Target, a bacterial antibiotic biosynthesis monooxygenase: MPVFRLTEFTSRDMSKMVEFAETIREEVAAAGAEFIDVISVGEGKGIVIAKYATQAKMEAATEINKAAFGKMIAAGIVDSDSIRGQSGEITFSF

Starting design, a 66-residue minibinder: SLRARMIAEEIDRKENAVDLIEDIIEIAKRSKEPEAEEYIETLRKLKESLKQRIEELKAELAEVQN

Here is the predicted structure of the unmutated complex.
């Protein structure tokens, strides 16, 4: 059953977040998602949208995703107390 | 009250951040990346700052509720 993970965050500098994301592209690709997108929703807020073929693949990706956020937190790019995640099964696709 | 709810929500966000940072530190210790020690120390300092802020907020919440 395919699943999505959505992770909300706030960044003080979305340009630097994008530059940082380029530096870890291969590390993130190893997470096994079908895709991972970062969207900007205004006011420094962003959402990471990731699709996984199964719940197990999503769970296996958790440490890679946490490590990526950890680097952005340590660099001051993402506010650690702004991070909220949730996930769910895809019940219908058009 | 609104003020008490706002303080409690801030505590919750910061407690979640402490838990996340603890997980990230353990992951980083296993990674063996060249920069891991400096980045871990930065996260440790942030964690301790969050813990201190949480204690201040808990004291503030207690005052607002009295």
């Amino acid at each position: 059953m395919p699943v999505f993970r959505l992770t909300e965050f706030t960044s003080r500098d979305m340009s630097k977040m994008v530059e940082f994301a380029e530096t870890i592209r291969e590390e993130v690709a190893a997470a096994g998602a079908e895709f991972i997108d970062v969207i900007s929703v205004g006011e420094g807020k962003g959402i990471v949208i990731a699709k996984y073929a199964t719940q197990a693949k999503m769970e296996a990706a958790t440490e890679i995703n946490k490590a990526a956020f950890g680097k952005m937190i340590a660099a001051g790019i993402v506010d650690s107390d702004s991070i909220r995640g949730q996930s769910g099964e895809i019940t219908f696709s058009f | 009250s609104l003020r008490a709810r706002m303080i409690a929500e801030e505590i919750d966000r910061k407690e979640n951040a402490v838990d996340l940072i603890e997980d990230i530190i353990e992951i980083a210790k296993r990674s063996k990346e060249p920069e891991a020690e400096e980045y871990i120390e930065t996260l440790r300092k942030l964690k301790e700052s969050l813990k201190q802020r949480i204690e201040e907020l808990k004291a503030e919440l207690a005052e607002v509720q009295n």

The site centred on a helical stretch of the target from Glu63 to Ala74 and extended to Ser80, Asp81, Ile83 and Arg84. The binder met it with two helices. Along helix 1, binder residues Ala17, Leu20, Ile24 and Ile27 formed a nonpolar stripe running from target Ser80 and Asp81, across Ile83, Gly70 and Lys66, to Glu63. Beside that stripe, binder Lys14, Asp23 and Arg30 made salt bridges with target Asp81, Lys66 and Glu63, respectively.

Glu33, in the binder's connecting loop, paired with target Lys71 but also lay near the like charge of target Glu27. From helix 2, binder Tyr39, Thr42 and Leu43 together covered target Lys71, Ile73 and Ala74. All structures here were generated by a model, and the effects on binding were predicted from them rather than measured.

## Mutant 1: L50K

The replacement L50K, in helix 2, ranked higher than the starting design. Leucine had only grazed target Ser80, whereas lysine hydrogen-bonded to it and formed a salt bridge with target Asp81. Matching this polar patch apparently outweighed the loss of packing between binder Ala17 and the same aspartate. This mutant became the parent, the design on which further replacements were made.

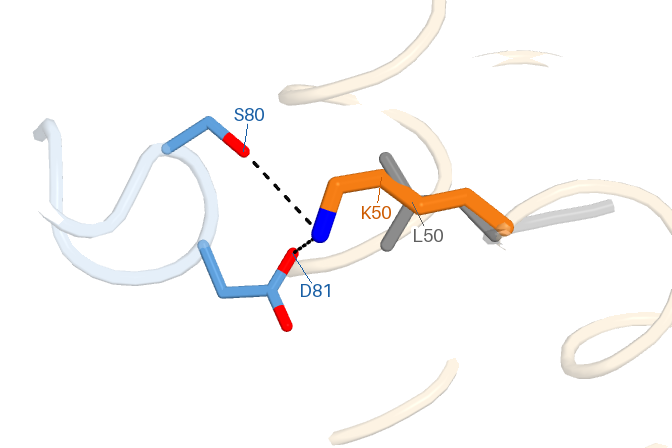
L50K beside target Ser80 and Asp81, with the old side chain in gray, the new one in orange and target residues in blue. The close-ups each come from a single predicted structure, whose polar contacts are dashed; the text goes by what most predictions agree on, which may be fewer bonds.

## Mutant 2: A17L

A17L, in helix 1, was predicted to be severely damaging. Alanine had rested against target Ser80, and leucine reached Asp81 as well. However, binder Leu20 lost its packing against target Ile83, and binder Lys50 its hydrogen bond to Ser80. The larger side chain probably crowded a close approach between the chains and displaced its neighbours.

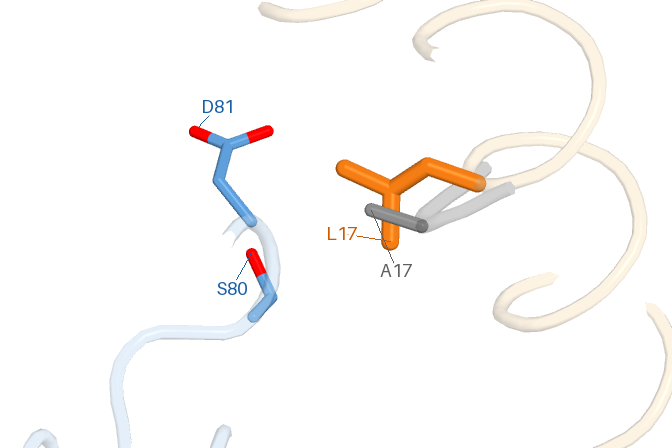
A17L with target Ser80 and Asp81.

## Mutant 3: L46E

With L46E, the design ranked about level with the parent. This helix 2 leucine had made only glancing contact with target Ile73 and Ser80, and glutamate formed a hydrogen bond to the serine. That bond may have done no more than repay the cost of partly shielding a charge from water. Leu46 stayed in the parent.

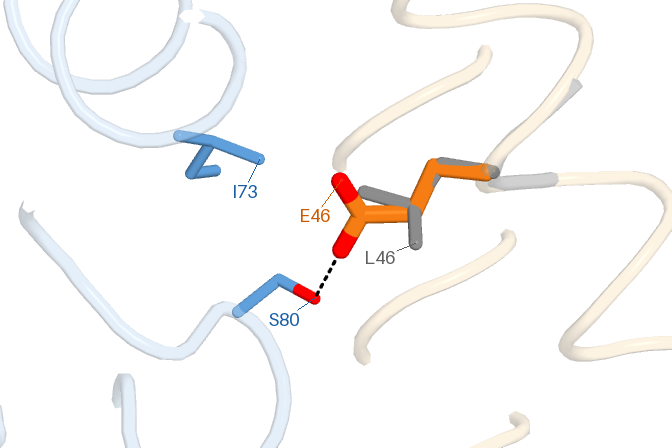
L46E with target Ile73 and Ser80.

## Mutant 4: K50M

K50M came out behind in the prediction. Methionine merely brushed target Ser80, giving up the hydrogen bond there and the salt bridge with target Asp81. New packing of binder Ala17 on Asp81 and binder Ile21 on Ser80 did not make up the difference. Since leucine and methionine both trailed lysine, the charged tip seemed to matter more than length alone.

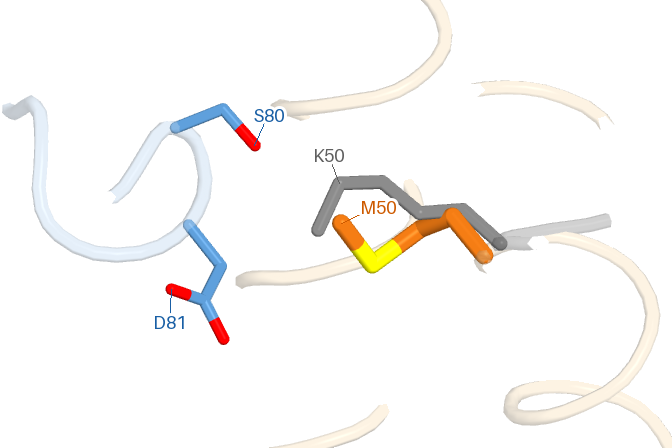
K50M next to target Ser80 and Asp81.

## Mutant 5: R30K

R30K, near the end of helix 1, was predicted to be tolerated, with no clear change in rank. Arginine had formed a salt bridge with target Glu63, which lysine scarcely reached. The bridge therefore appeared to contribute little, and the parent was left as it was.

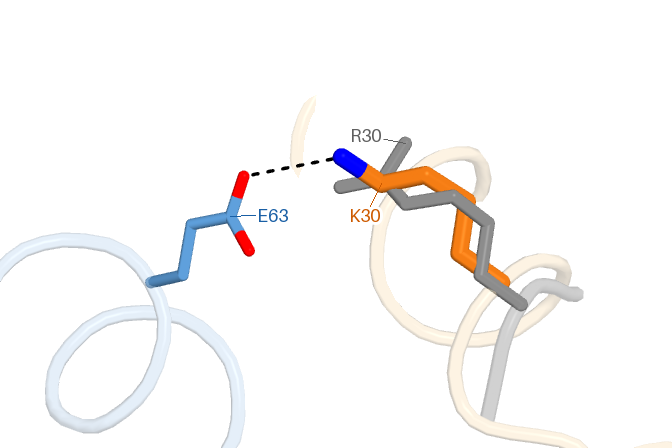
R30K and target Glu63.

## Mutant 6: A28F

A28F came out ahead of the parent in the prediction. Alanine at this helix 1 position had made no consistent contact, while phenylalanine lay against target Ala67, Gly70 and Lys71. Alanine and glycine leave a shallow surface on a helix, and the hydrocarbon stem of lysine can border it, which plausibly suited a flat, nonpolar ring. A28F was carried forward alongside L50K.

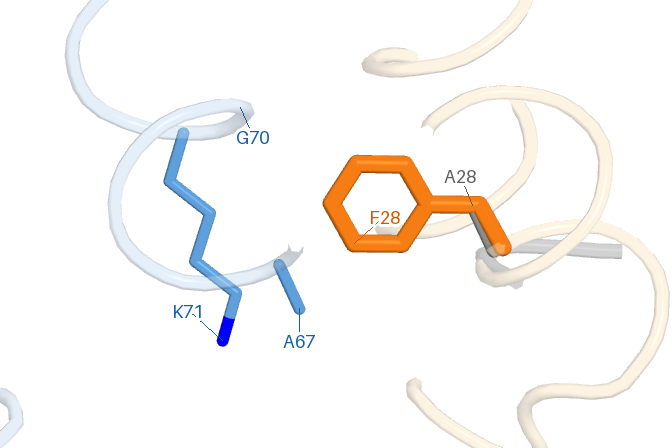
A28F with target Ala67, Gly70 and Lys71.

## Mutant 7: F28Y

F28Y ranked lower than the new parent. Tyrosine hydrogen-bonded to the target backbone at Ala67 and Lys71 and still packed against Ala67, but the ring's packing on Gly70 and Lys71 was gone. Accommodating the hydroxyl may have shifted the ring out of its seat, a cost the hydrogen bonds apparently did not cover.

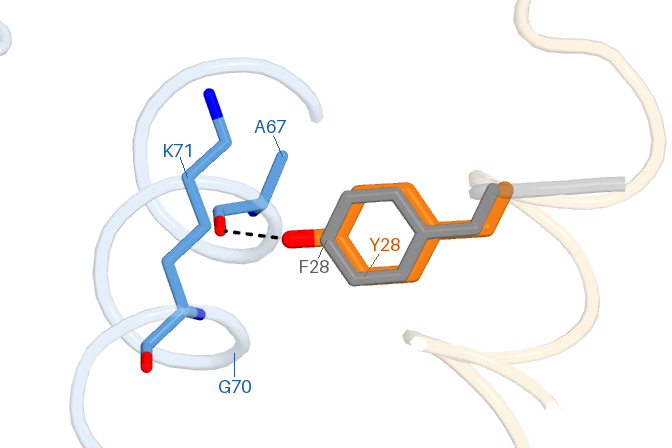
F28Y beside target Ala67, Gly70 and Lys71.

## Mutant 8: I27K

The helix 1 replacement I27K fell far behind in the prediction. Isoleucine had packed against target Glu63 and Lys66. Lysine kept only the contact with Glu63 and made no salt bridge to it. Although both target residues were charged, their carbon stems seemed to offer a nonpolar surface, and a positive charge near target Lys66 may have added repulsion.

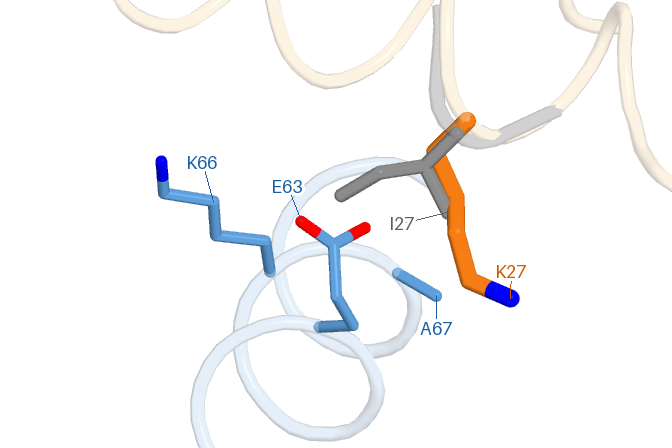
I27K with target Glu63, Lys66 and Ala67.

## Mutant 9: A17I

A17I ranked far lower than the parent. Isoleucine packed against target Ser80 and Asp81, as alanine did in this parent, and the only new feature was the approach of binder Arg13 to the like-charged target Arg84. The contacts alone did not explain so large a drop. Together with A17L, it suggested that the position had little room for bulk.

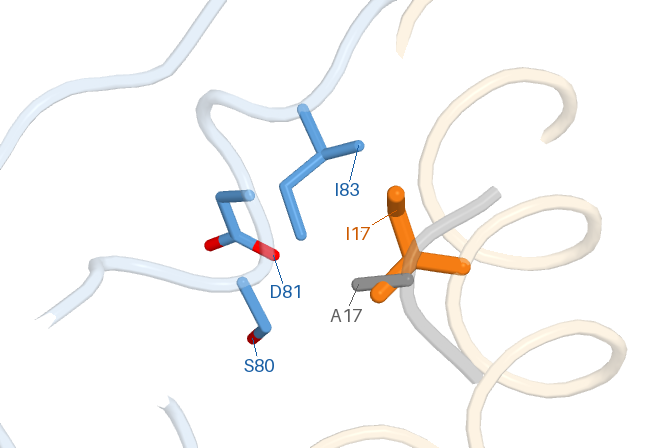
A17I among target Ser80, Asp81 and Ile83.

## Mutant 10: R13Q

R13Q left the ranking essentially unchanged. Both arginine and glutamine, on helix 1, only skimmed target Asp81 and Arg84. With an acidic and a basic target residue nearby and neither firmly engaged, the charge at this position seemed to matter little. The replacement was not kept.

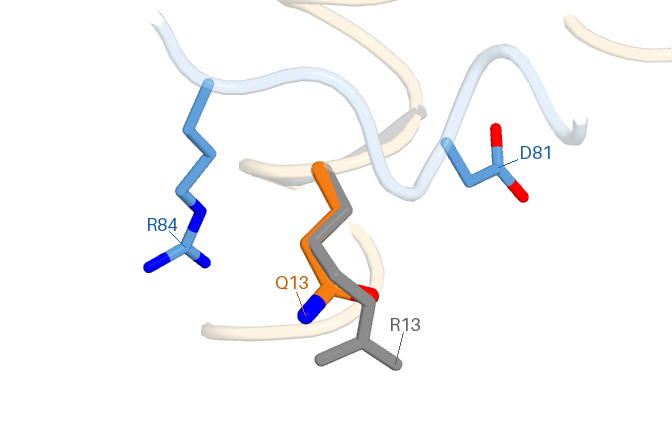
R13Q with target Asp81 and Arg84.

## Mutant 11: L43A

L43A, in helix 2, was predicted to be damaging. Leucine had covered target Ile73 and Ala74, but alanine made no lasting contact with the target. Binder Ile24, on the other helix, also lost its packing against target Lys66. The leucine thus appeared both to bury a nonpolar patch and to support the neighbouring interface.

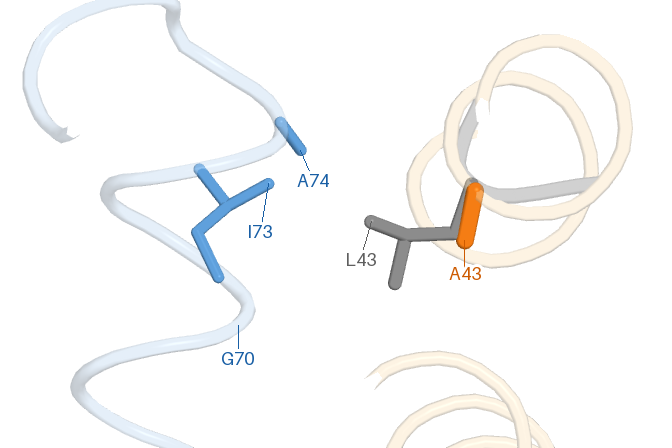
L43A near target Gly70, Ile73 and Ala74.

## Mutant 12: R30K

R30K, now made in the parent carrying Phe28, again ranked about level and was not adopted. This time lysine preserved the salt bridge that arginine made with target Glu63. Similar outcomes with and without that bridge supported the view that it carried little weight.

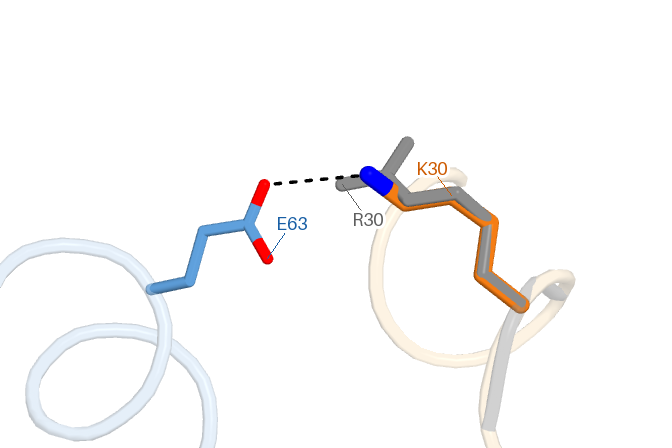
R30K facing target Glu63.

## Mutant 13: L46V

L46V came out neither ahead nor behind in the prediction. Leucine had lightly touched target Ile73 and Ser80, and the shorter valine grazed only Ile73. Elsewhere, binder Arg13 packed against target Arg84, bringing like charges together, and binder Phe28 lost its packing on target Gly70. These shifts had no clear net effect, and the parent stood.

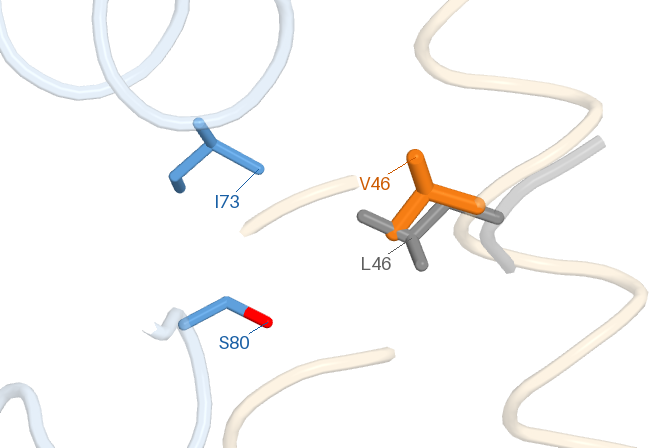
L46V with target Ile73 and Ser80.

## Mutant 14: I21L

The helix 1 replacement I21L was predicted to be tolerated, without a gain. Isoleucine had been in marginal contact with target Ser80, and leucine was similarly marginal against Ser80 and Ile73. Neither isomer settled onto the target, which probably explained the tie. The parent kept Ile21.

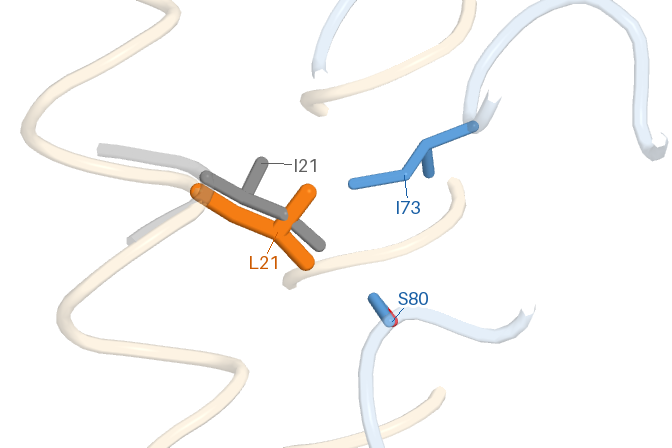
I21L beside target Ile73 and Ser80.

## Mutant 15: R30A

R30A ranked about the same as the parent. Alanine lost the salt bridge with target Glu63 and made no stable contact in its place. This was the most direct sign that the bridge was dispensable, perhaps because water competes well for charges at the edge of an interface. With nothing gained, the binder retained Arg30.

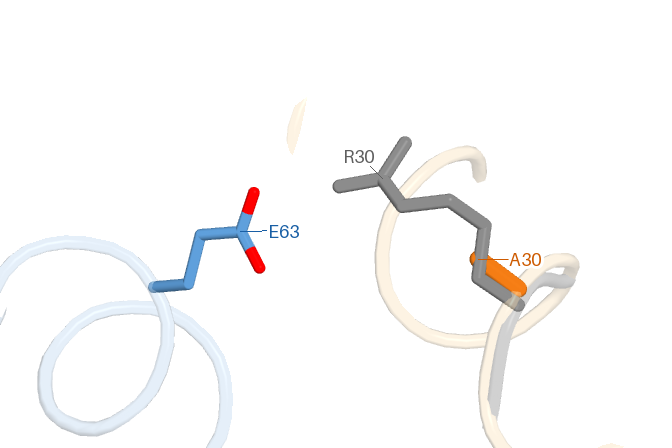
R30A and target Glu63.

## Mutant 16: L46I

L46I was predicted to be advantageous. Where leucine had only brushed target Ile73 and Ser80, isoleucine packed against Ile73. Shape seemed to be the reason: isoleucine branches near the backbone, as valine does, but has an extra carbon with which to reach the target. Neither valine nor glutamate had made this packing contact. L46I joined L50K and A28F in the parent.

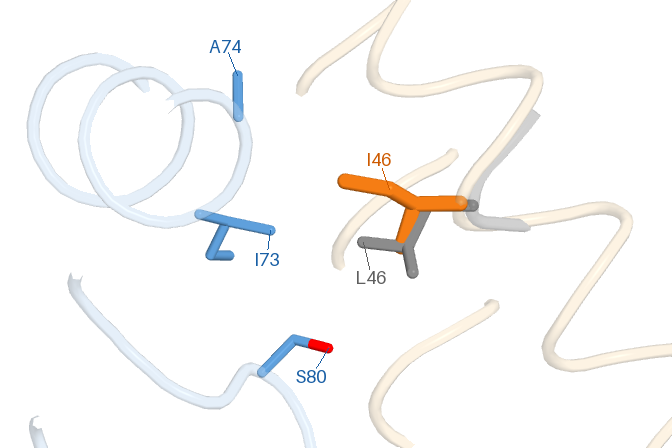
L46I with target Ile73, Ala74 and Ser80.

## Mutant 17: F28Q

F28Q came out behind the parent in the prediction. Phenylalanine had rested on target Ala67 and Lys71, and glutamine made only faint contact with either. A flexible polar side chain apparently could not substitute for the broad nonpolar face of the ring, so the binder kept Phe28.

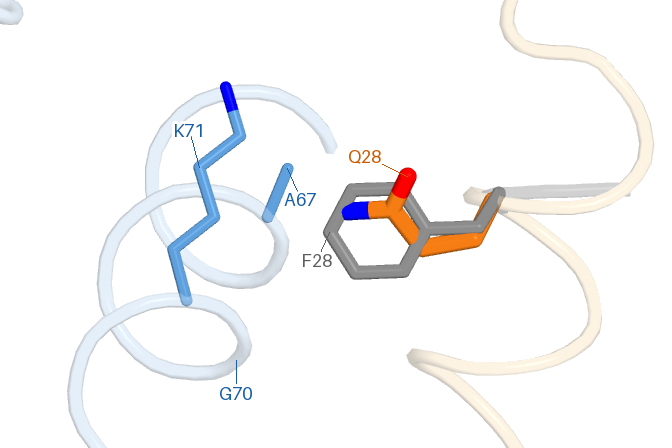
F28Q near target Ala67, Gly70 and Lys71.

## The final design

Mutant 16, carrying A28F, L46I and L50K, was the best overall. It ranked far higher than the starting design, and its interface was predicted with confidence.

Final sequence: SLRARMIAEEIDRKENAVDLIEDIIEIFKRSKEPEAEEYIETLRKIKESKKQRIEELKAELAEVQN

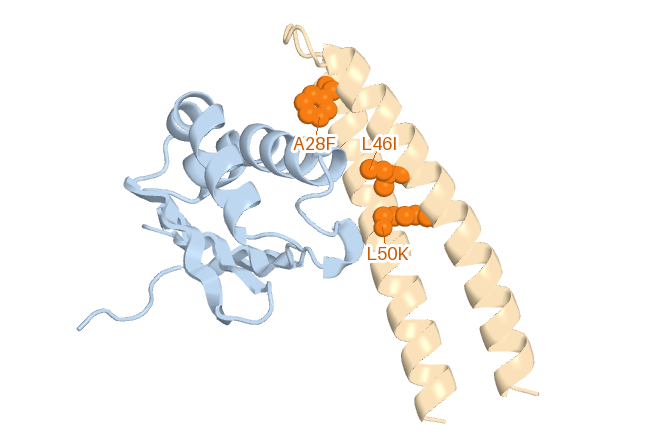
The whole final complex, with the target in pale blue, the binder in pale orange and the side chains that differ from the start as orange spheres.

## What the target wanted from a binder

The predictions favored well-fitted nonpolar side chains along the target helix. Binder Ile27 lay on target Glu63 and Lys66, Phe28 on target Ala67 and Lys71, Leu43 on target Ile73 and Ala74, and Ile46 on target Ile73. Binder Leu20, Ile24, Tyr39 and Thr42 completed the packing, and Lys14, Asp23 and Glu33 supplied salt bridges, but none of these was replaced, so their individual worth remained untested.

At target Ser80 and Asp81, the predictions favored a small residue, alanine, at binder position 17, and a lysine at position 50 that could offer both a hydrogen bond and a complementary charge. Binder positions 13, 21 and 30 were indifferent to the replacements tried and looked like the safest places for variation.

The changes to avoid, on these predictions, were above all bulk at binder position 17 and lysine in place of Ile27. Trimming Leu43 to alanine, putting a nonpolar residue at position 50 and exchanging Phe28 for tyrosine or glutamine were also disfavored, in the case of tyrosine despite new hydrogen bonds.